# Nanobody design against a Phaeodactylibacter DinB family protein

Target, a DinB family protein from Phaeodactylibacter: MSKKKTLKHLDRADQRLSALLRHLDSRDNATLNQQPSTGGWSVIQIMHHLILAEKASLGYVQKKLSFNPTLKKAGIAAEYRLQLVNLLFLLPKPFQAPAGVGDEALPKEADYQTTKEEWLNNRRALRAFLADLPDERFGRELYKHPLAGKMTLSGMVRFFGTHVKRHLGQIDRTLKDVEA

Starting nanobody, numbered sequentially along the chain: QVQLVESGGGSVQAGGSLRLSCAASGSTSEIFAMGWFRQAPGKEREGVAALNTNLGITYYANSVKGRFTVSLDNAKNTVYLQMNSLKPEDTALYYCAAADGWWFGTISTRFYQYWGQGTQVTVSA

The two are predicted to dock like this:
Amino acid sequence: MSKKKTLKHLDRADQRLSALLRHLDSRDNATLNQQPSTGGWSVIQIMHHLILAEKASLGYVQKKLSFNPTLKKAGIAAEYRLQLVNLLFLLPKPFQAPAGVGDEALPKEADYQTTKEEWLNNRRALRAFLADLPDERFGRELYKHPLAGKMTLSGMVRFFGTHVKRHLGQIDRTLKDVEA
Amino acid sequence: QVQLVESGGGSVQAGGSLRLSCAASGSTSEIFAMGWFRQAPGKEREGVAALNTNLGITYYANSVKGRFTVSLDNAKNTVYLQMNSLKPEDTALYYCAAADGWWFGTISTRFYQYWGQGTQVTVSA
């Protein structure tokens, strides 16, 4: 996958994030920090879960680059594995991926505007990192997906988008519960 | 090629403390998570505590929360398990494990590729 295609995937992921944030902007901190009556994460906690997964993913890639310039060229199997994982998220039975970021990492409470700015800043840093990276790196197995295994940076960026999409239903259910 | 060497095991009385250490060597640039597991006689190996080596995020089994603390010395690629308020039920062979994936906040054995030989912890009543 070329750098240009990867940045186009990031554009789409950023458009999804922007739409989510505009949807949340109308709520106050009390609503966004309230956990649902059935238990589970507040909207703020879901946001931090997504943020930390993205931070950890970028940290993984940066560590790989710092020590090992010899990386395997990504094959077609990586694309099939990612497509299979994406299809599993569409099934009616909930597919539970292993939690990459658990409760101990999530704040009990946080300011929405601060959380929003952290996410946007992290996405800008990701874009700068990708833009600065030599094009030949984009064909290599620089990333590892929790379920699909090793893949390219294009796969990582697509995962960021589908990971947000997977949690949109959870966010909407949480809002309905706390606003009832 | 990652090698994990545990140390710090031994015998203590209930209520006592022990500190386990696990030093990683070899291809340590491939380590993104480290954790502790244990196996008592006649039981399955179970997760105890784990952390992500880059972010420092930790996870604990419910049975050890508040009593055990996992920590990391990144410069030495060494993970520690501080075990306080020990109970006879904590008696087990304790294993260090390491994973080559970025996600780490799980104490499931399936995510760990490298394992040490284990160090015995015995807690007498």

Every structure and binding outcome here is computed rather than measured.

## 1. Candidate I57T

Under I57T, the predicted interface becomes weaker. In the binder's CDR2, Ile57 rests against the target's Ala105, whereas the smaller, more polar threonine finds no stable partner. Binder Tyr59 takes up Ala105 and Thr53 hydrogen-bonds to target Lys63, apparently without compensating. The starting design remains the current lead.

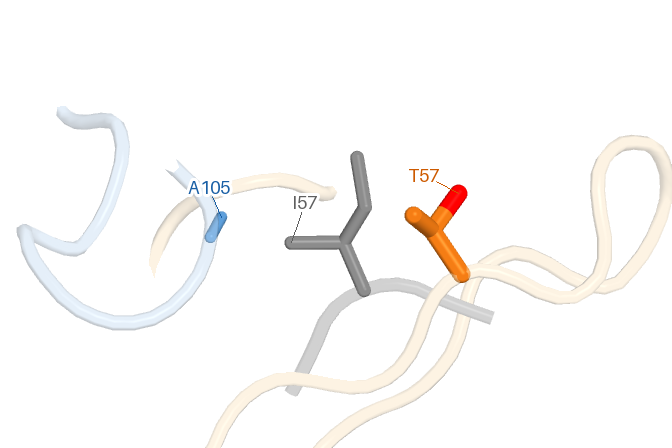
I57T beside target Ala105, with the old side chain gray, the new one orange and target residues blue. Each close-up shows one of several predicted models, with close polar atoms joined by dashes; a bond that most other predictions lack is treated as absent in the text.

## 2. Candidate S29Q, R110K, F111I

Against the current lead, S29Q with R110K and F111I is predicted to be far worse. In the lead, CDR1's Ser29 meets target Phe67, while in CDR3 Arg110 grazes target Leu147 and Phe111 has no lasting contact. The candidate cannot be placed reliably, leaving the cause unclear.

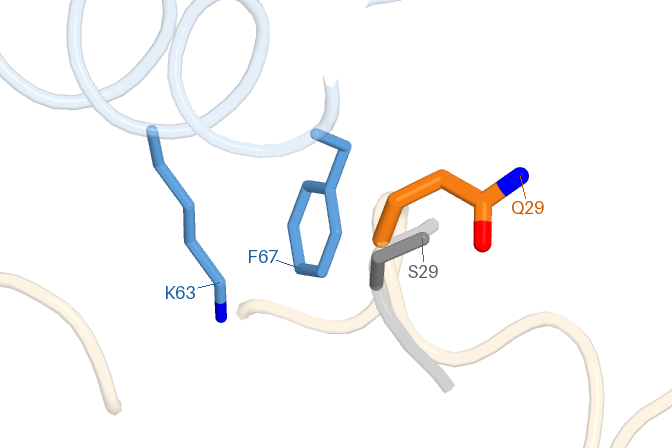
S29Q with target Lys63 and Phe67.

## 3. Candidate N54S, I57V, F111I

For N54S, I57V and F111I, the predicted outcome is a large loss of affinity. Both CDR2 replacements shorten side chains: Asn54 skims target Gly59, Tyr60 and Lys63, and Ile57 covers target Ala105. Lost surface may matter, but no dependable model of the complex emerges.

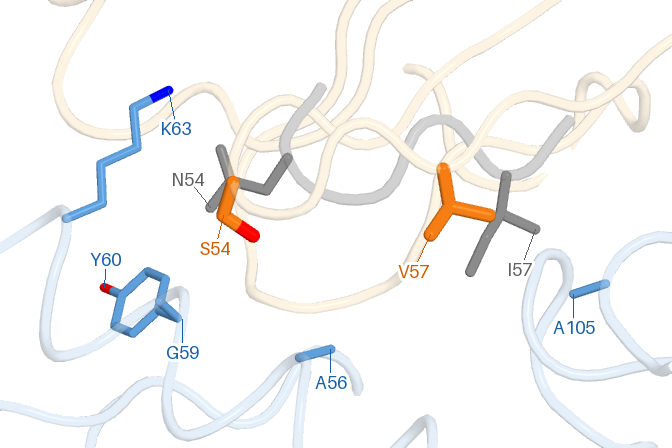
N54S and I57V with target Ala56, Gly59, Tyr60, Lys63 and Ala105.

## 4. Candidate N54Q, D100M

N54Q and D100M greatly loosen the binder's modelled grip. Glutamine lengthens a side chain that only brushes the target, and neutral methionine cannot reproduce the salt bridge from CDR3's Asp100 to target Lys144. The missing charge is a plausible cause, though the candidate's binding position is unresolved.

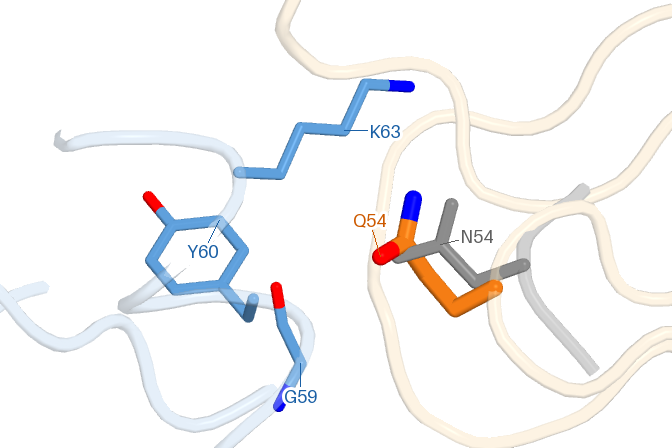
N54Q with target Gly59, Tyr60 and Lys63.

## 5. Candidate T53I

Of the current lead and the T53I candidate, neither is predicted to bind appreciably better. Threonine and isoleucine at this CDR2 position both just reach target Lys63, so the added hydrophobic surface probably has little to cover. Binder Trp103 picks up target His145, but the replacement is not kept.

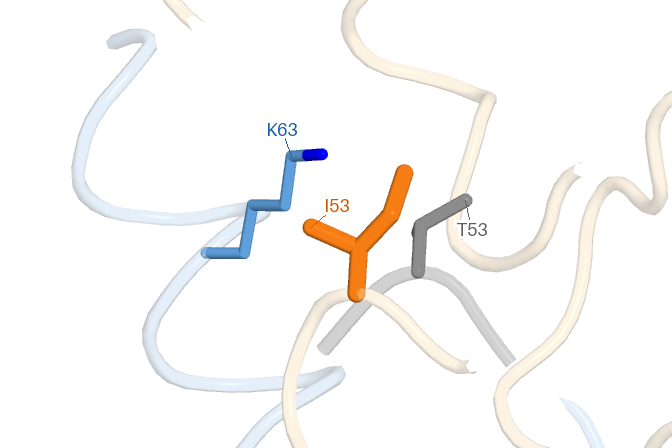
T53I beside target Lys63.

## 6. Candidate L55I, W102P, T106A

The sequence containing L55I, W102P and T106A is predicted to bind more tightly and becomes the current lead. In CDR2, Ile55 retains leucine's contact with target Ala56 and adds Lys55. In CDR3, Pro102 gives up tryptophan's hydrogen bonds to target Tyr143 and Lys144 and its packing against Ala53 and Pro146, yet nestles against Ala56, Ser57, Tyr60, Tyr143 and Lys144.

Where binder Thr106 only grazed target Ala99, Ala106 forms a backbone hydrogen bond with target Gly100. Smaller side chains and a rigid proline may seat the loop better, though no single replacement can be credited.

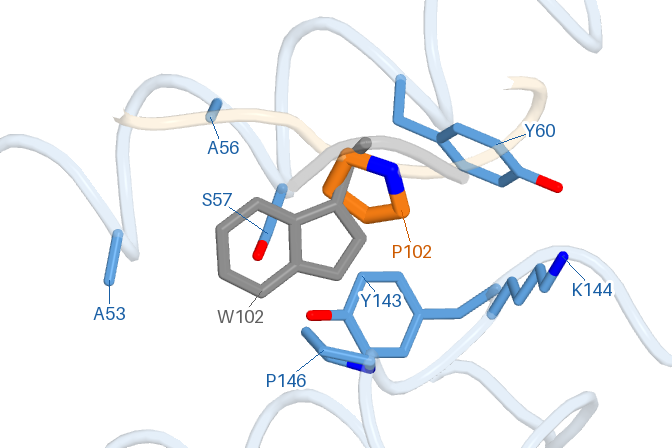
W102P with target Ala53, Ala56, Ser57, Tyr60, Tyr143, Lys144 and Pro146.

## 7. Candidate I57T

Under I57T, the predicted interface now becomes stronger, and the replacement is carried forward. In this background binder Ile57 lies against target Leu52, a contact threonine preserves. Binder Tyr59 gains target Ala105, and Pro102 and Phe104 gain target Pro146, although Phe104 leaves His49 and Leu52. The contrast with candidate 1 suggests that a smaller residue helps only when it keeps a partner while its neighbors settle.

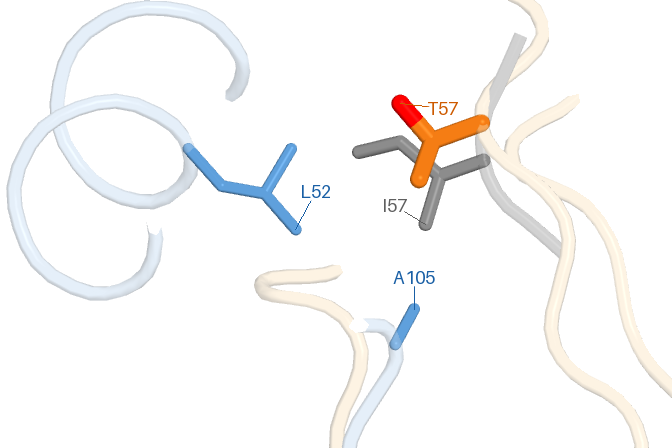
I57T with target Leu52 and Ala105.

## 8. Candidate G101P, A106T, F111Y

Compared with the current lead, G101P with A106T and F111Y is computed to be far worse. Binder Pro101 presses on target Tyr60 and Lys144, which glycine only skimmed, and Thr106 hydrogen-bonds to target Glu104 where alanine packed. Tyr111 keeps target Pro146 but loses Leu147. The binder shifts and its Pro102 leaves target Ala56, Tyr60 and Tyr143, which probably outweighs the local gains.

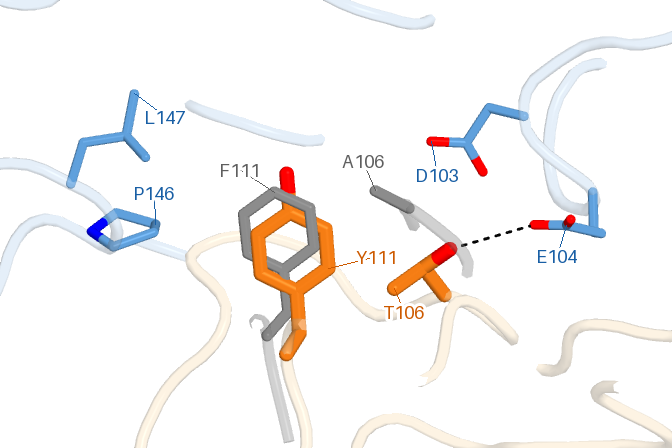
F111Y and A106T with target Asp103, Glu104, Pro146 and Leu147.

## 9. Candidate I107R, F111I

I107R with F111I gives a large predicted loss of affinity. CDR3's Ile107 lies against target Asp103 and hydrogen-bonds to it through the backbone; arginine, despite its complementary charge, moves to Ala99. Binder Phe111 covers target Pro146 and Leu147, whereas isoleucine hardly reaches Pro146. Losing both holds may explain why the binder moves.

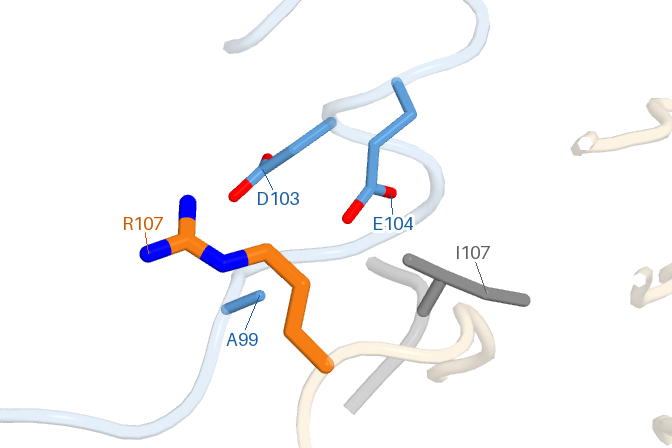
I107R with target Ala99, Asp103 and Glu104.

## 10. Candidate G101N, I107L

G101N and I107L loosen the modelled grip considerably. Binder Asn101 adds packing against target Lys144 and Pro146, but the neighboring Pro102 loses both as the binder shifts. Leu107 keeps none of isoleucine's hold on target Asp103, hinting that shape matters here beyond hydrophobicity.

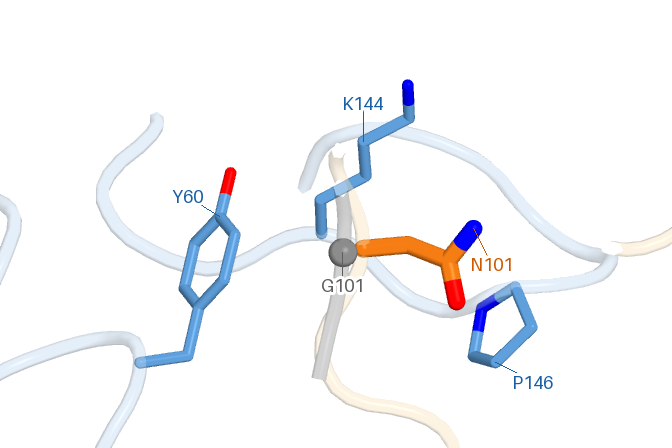
G101N with target Tyr60, Lys144 and Pro146.

## 11. Candidate Y59M, I107K

Between the current lead and the Y59M, I107K candidate, the lead is the better predicted binder. Methionine in CDR2 touches target Val101 and Ala105 but cannot supply tyrosine's hydrogen bond to the target's Gly102 backbone. Binder Lys107 forms a salt bridge with target Asp103 in place of the backbone bond. That seems insufficient, as the binder shifts and its Pro102 and Phe104 lose contacts.

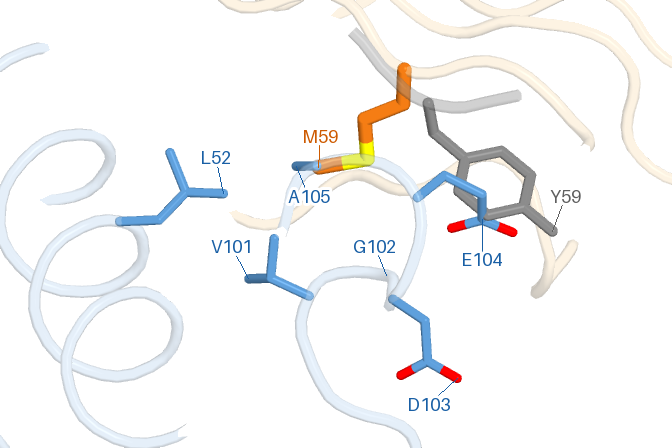
Y59M with target Leu52, Val101, Gly102, Asp103, Glu104 and Ala105.

## 12. Candidate R110W, F111V

The sequence containing R110W and F111V is expected to bind more loosely. Binder Trp110 lies against target Leu147, which arginine only brushed, but the small Val111 abandons both Pro146 and Leu147. The backbone bonds from binder Gly105 and Ile107 to target Ala105 and Asp103 also disappear, suggesting a disturbance across CDR3.

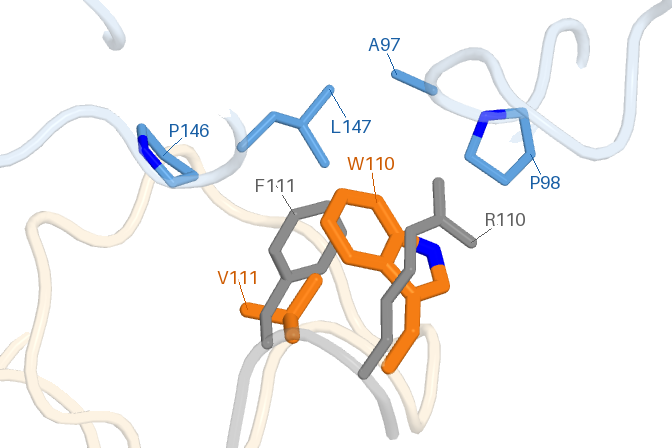
R110W and F111V with target Ala97, Pro98, Pro146 and Leu147.

## 13. Candidate D100V, G105Q

Under D100V and G105Q, the predicted interface becomes much weaker. Valine removes the charge that pairs with target Lys144. Glutamine adds bulk where binder Gly105 approaches target Ala105 closely enough for a backbone hydrogen bond. Either could be responsible, and the candidate has no trustworthy docked arrangement.

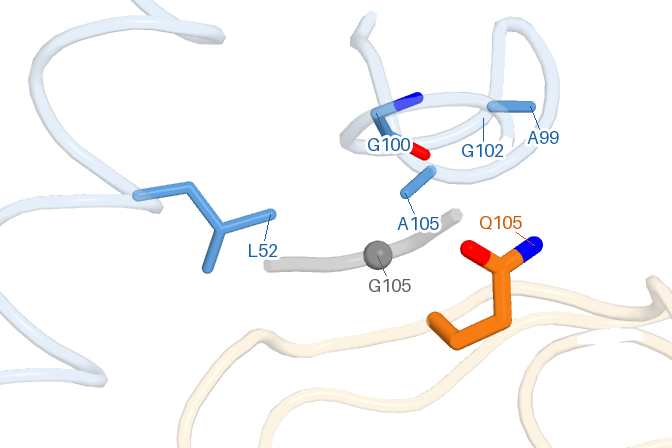
G105Q with target Leu52, Ala99, Gly100, Gly102 and Ala105.

## 14. Candidate E30D, G101A

Set against the current lead, E30D with G101A is predicted to be better and takes its place. In CDR1, Glu30 had no regular partner, while the shorter Asp30 forms a salt bridge with target Lys64. Binder Ala101 fits against target Lys144 and Pro146, and Pro102 trades target Pro146 for Ser57. A methyl group may fill this space without displacing the loop, although the salt bridge could equally explain the gain.

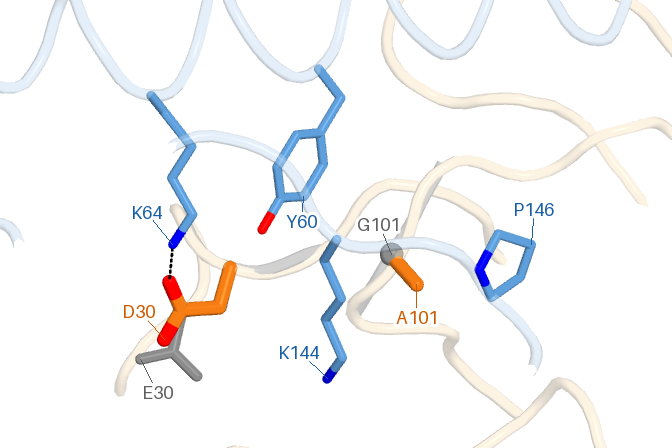
G101A and E30D with target Tyr60, Lys64, Lys144 and Pro146.

## 15. Candidate W103F

For W103F, the predicted outcome is a loss of affinity. CDR3's Trp103 only lightly touches target Leu52, Ala56 and Ala105, and phenylalanine just grazes Ala56. Yet binder Tyr59 and Gly105 lose their hydrogen bonds to the target backbone, and Pro102 leaves target Lys144. The larger ring may therefore brace its neighbors.

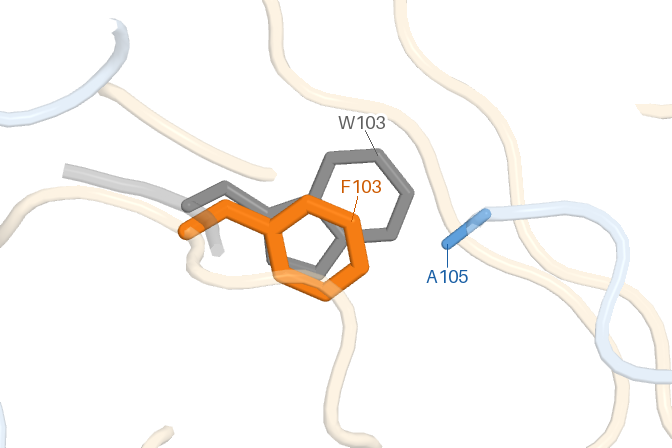
W103F beside target Ala105.

## 16. Candidate D30N, D100K, F111I

D30N, D100K and F111I sharply loosen the modelled grip. Asparagine removes the charge paired with target Lys64, lysine puts a like charge where Asp100 met target Lys144, and isoleucine replaces the ring covering target Pro146 and Leu147. All are plausible liabilities, but the complex is too uncertain to separate them.

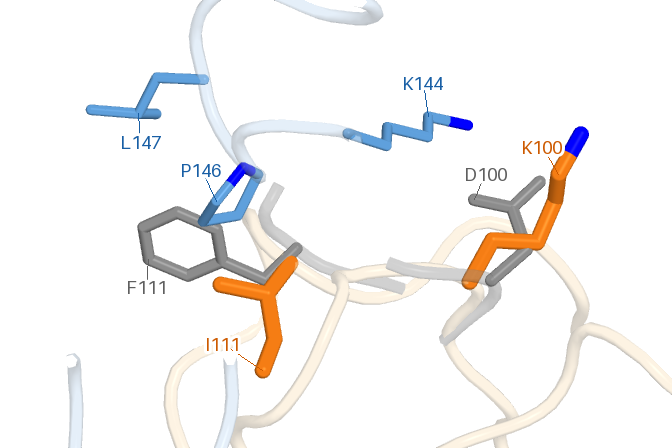
F111I and D100K, laid onto the earlier design's pose, with target Lys144, Pro146 and Leu147.

## 17. Candidate F104Y

Of the current lead and the F104Y candidate, the lead is predicted to bind better. CDR3's Phe104 sits among target Ala53, Ala56, Pro146 and Phe159. Tyrosine keeps the alanines but exchanges the other two for His49 and Leu52, while binder Tyr59 and Gly105 lose their hydrogen bonds to the target backbone. The hydroxyl probably fits this nonpolar pocket poorly.

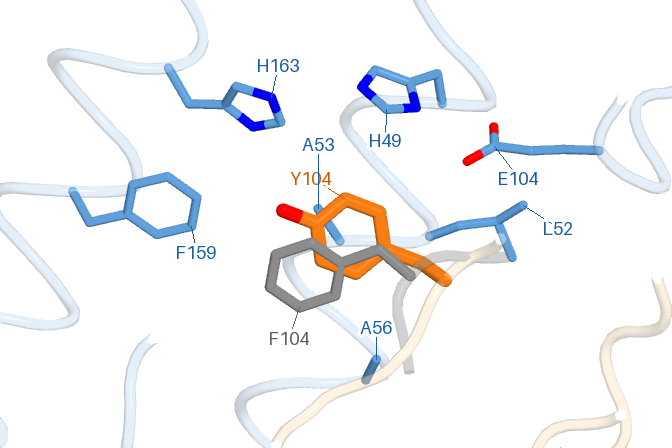
F104Y with target His49, Leu52, Ala53, Ala56, Glu104, Phe159 and His163.

## 18. Candidate T58S, G105R, I107L

The sequence containing T58S, G105R and I107L is predicted to bind far more loosely. CDR2's Ser58 stays peripheral, like threonine. Binder Arg105 swaps glycine's bond to target Ala105 for one to the Pro98 backbone and lies along Ala99 and Gly100, while Leu107 again loses target Asp103. The binder shifts, suggesting that CDR3 can no longer follow this target loop.

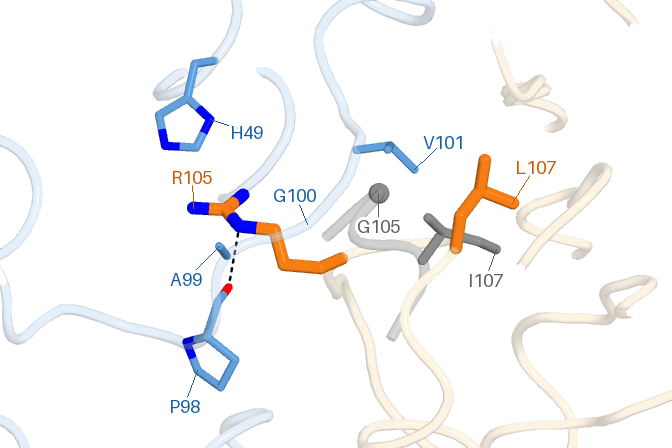
G105R and I107L, with the old binder laid onto the new pose, beside target His49, Pro98, Ala99, Gly100 and Val101.

## Final design and the target's preferences

Candidate 14 is the best overall, carrying E30D, L55I, I57T, G101A, W102P and T106A. It is predicted to bind far better than the starting nanobody, with a confidently modelled interface.

Final sequence: QVQLVESGGGSVQAGGSLRLSCAASGSTSDIFAMGWFRQAPGKEREGVAALNTNIGTTYYANSVKGRFTVSLDNAKNTVYLQMNSLKPEDTALYYCAAADAPWFGAISTRFYQYWGQGTQVTVSA

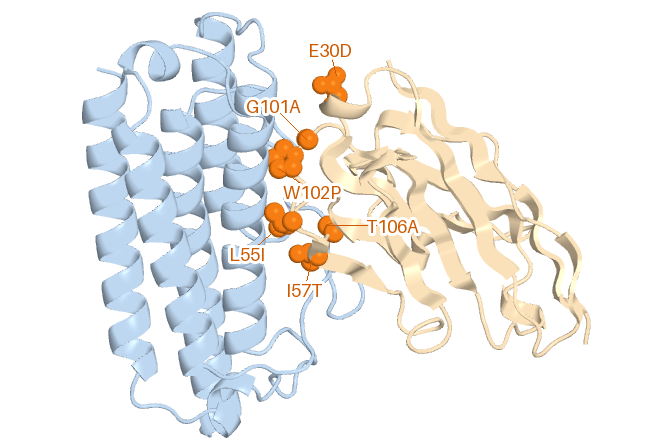
The final complex, with the target pale blue, the binder pale orange and side chains that differ from the start as orange spheres.

The predictions favor a closely fitted CDR3. Compact Ala101 and Pro102 together cover target Tyr60, Tyr143, Lys144 and Pro146. Binder position 104 favors a nonpolar ring against target Ala53, Ala56 and Phe159, with tryptophan beside it at 103, and binder Phe111 covers target Pro146 and Leu147. Binder Gly105, Ile107 and Tyr59 hydrogen-bond to the backbone of the target loop from Gly102 to Ala105.

Around this core, the preferred design places aspartates at 30 and 100 opposite target Lys64 and Lys144. Its Phe32 meets target Tyr60 and Lys63, and its branched Ile55 and Thr57 rest on the target helix from Leu52 to Ala56.

The predictions disfavor a hydroxyl at binder position 104 and a smaller ring at 103. Candidates that remove the charge at 100, enlarge Gly105, or replace Ile107 or Phe111 also fare worse, though always with accompanying replacements. New contacts seem worthwhile only when the existing backbone hydrogen bonds and the binder's position survive.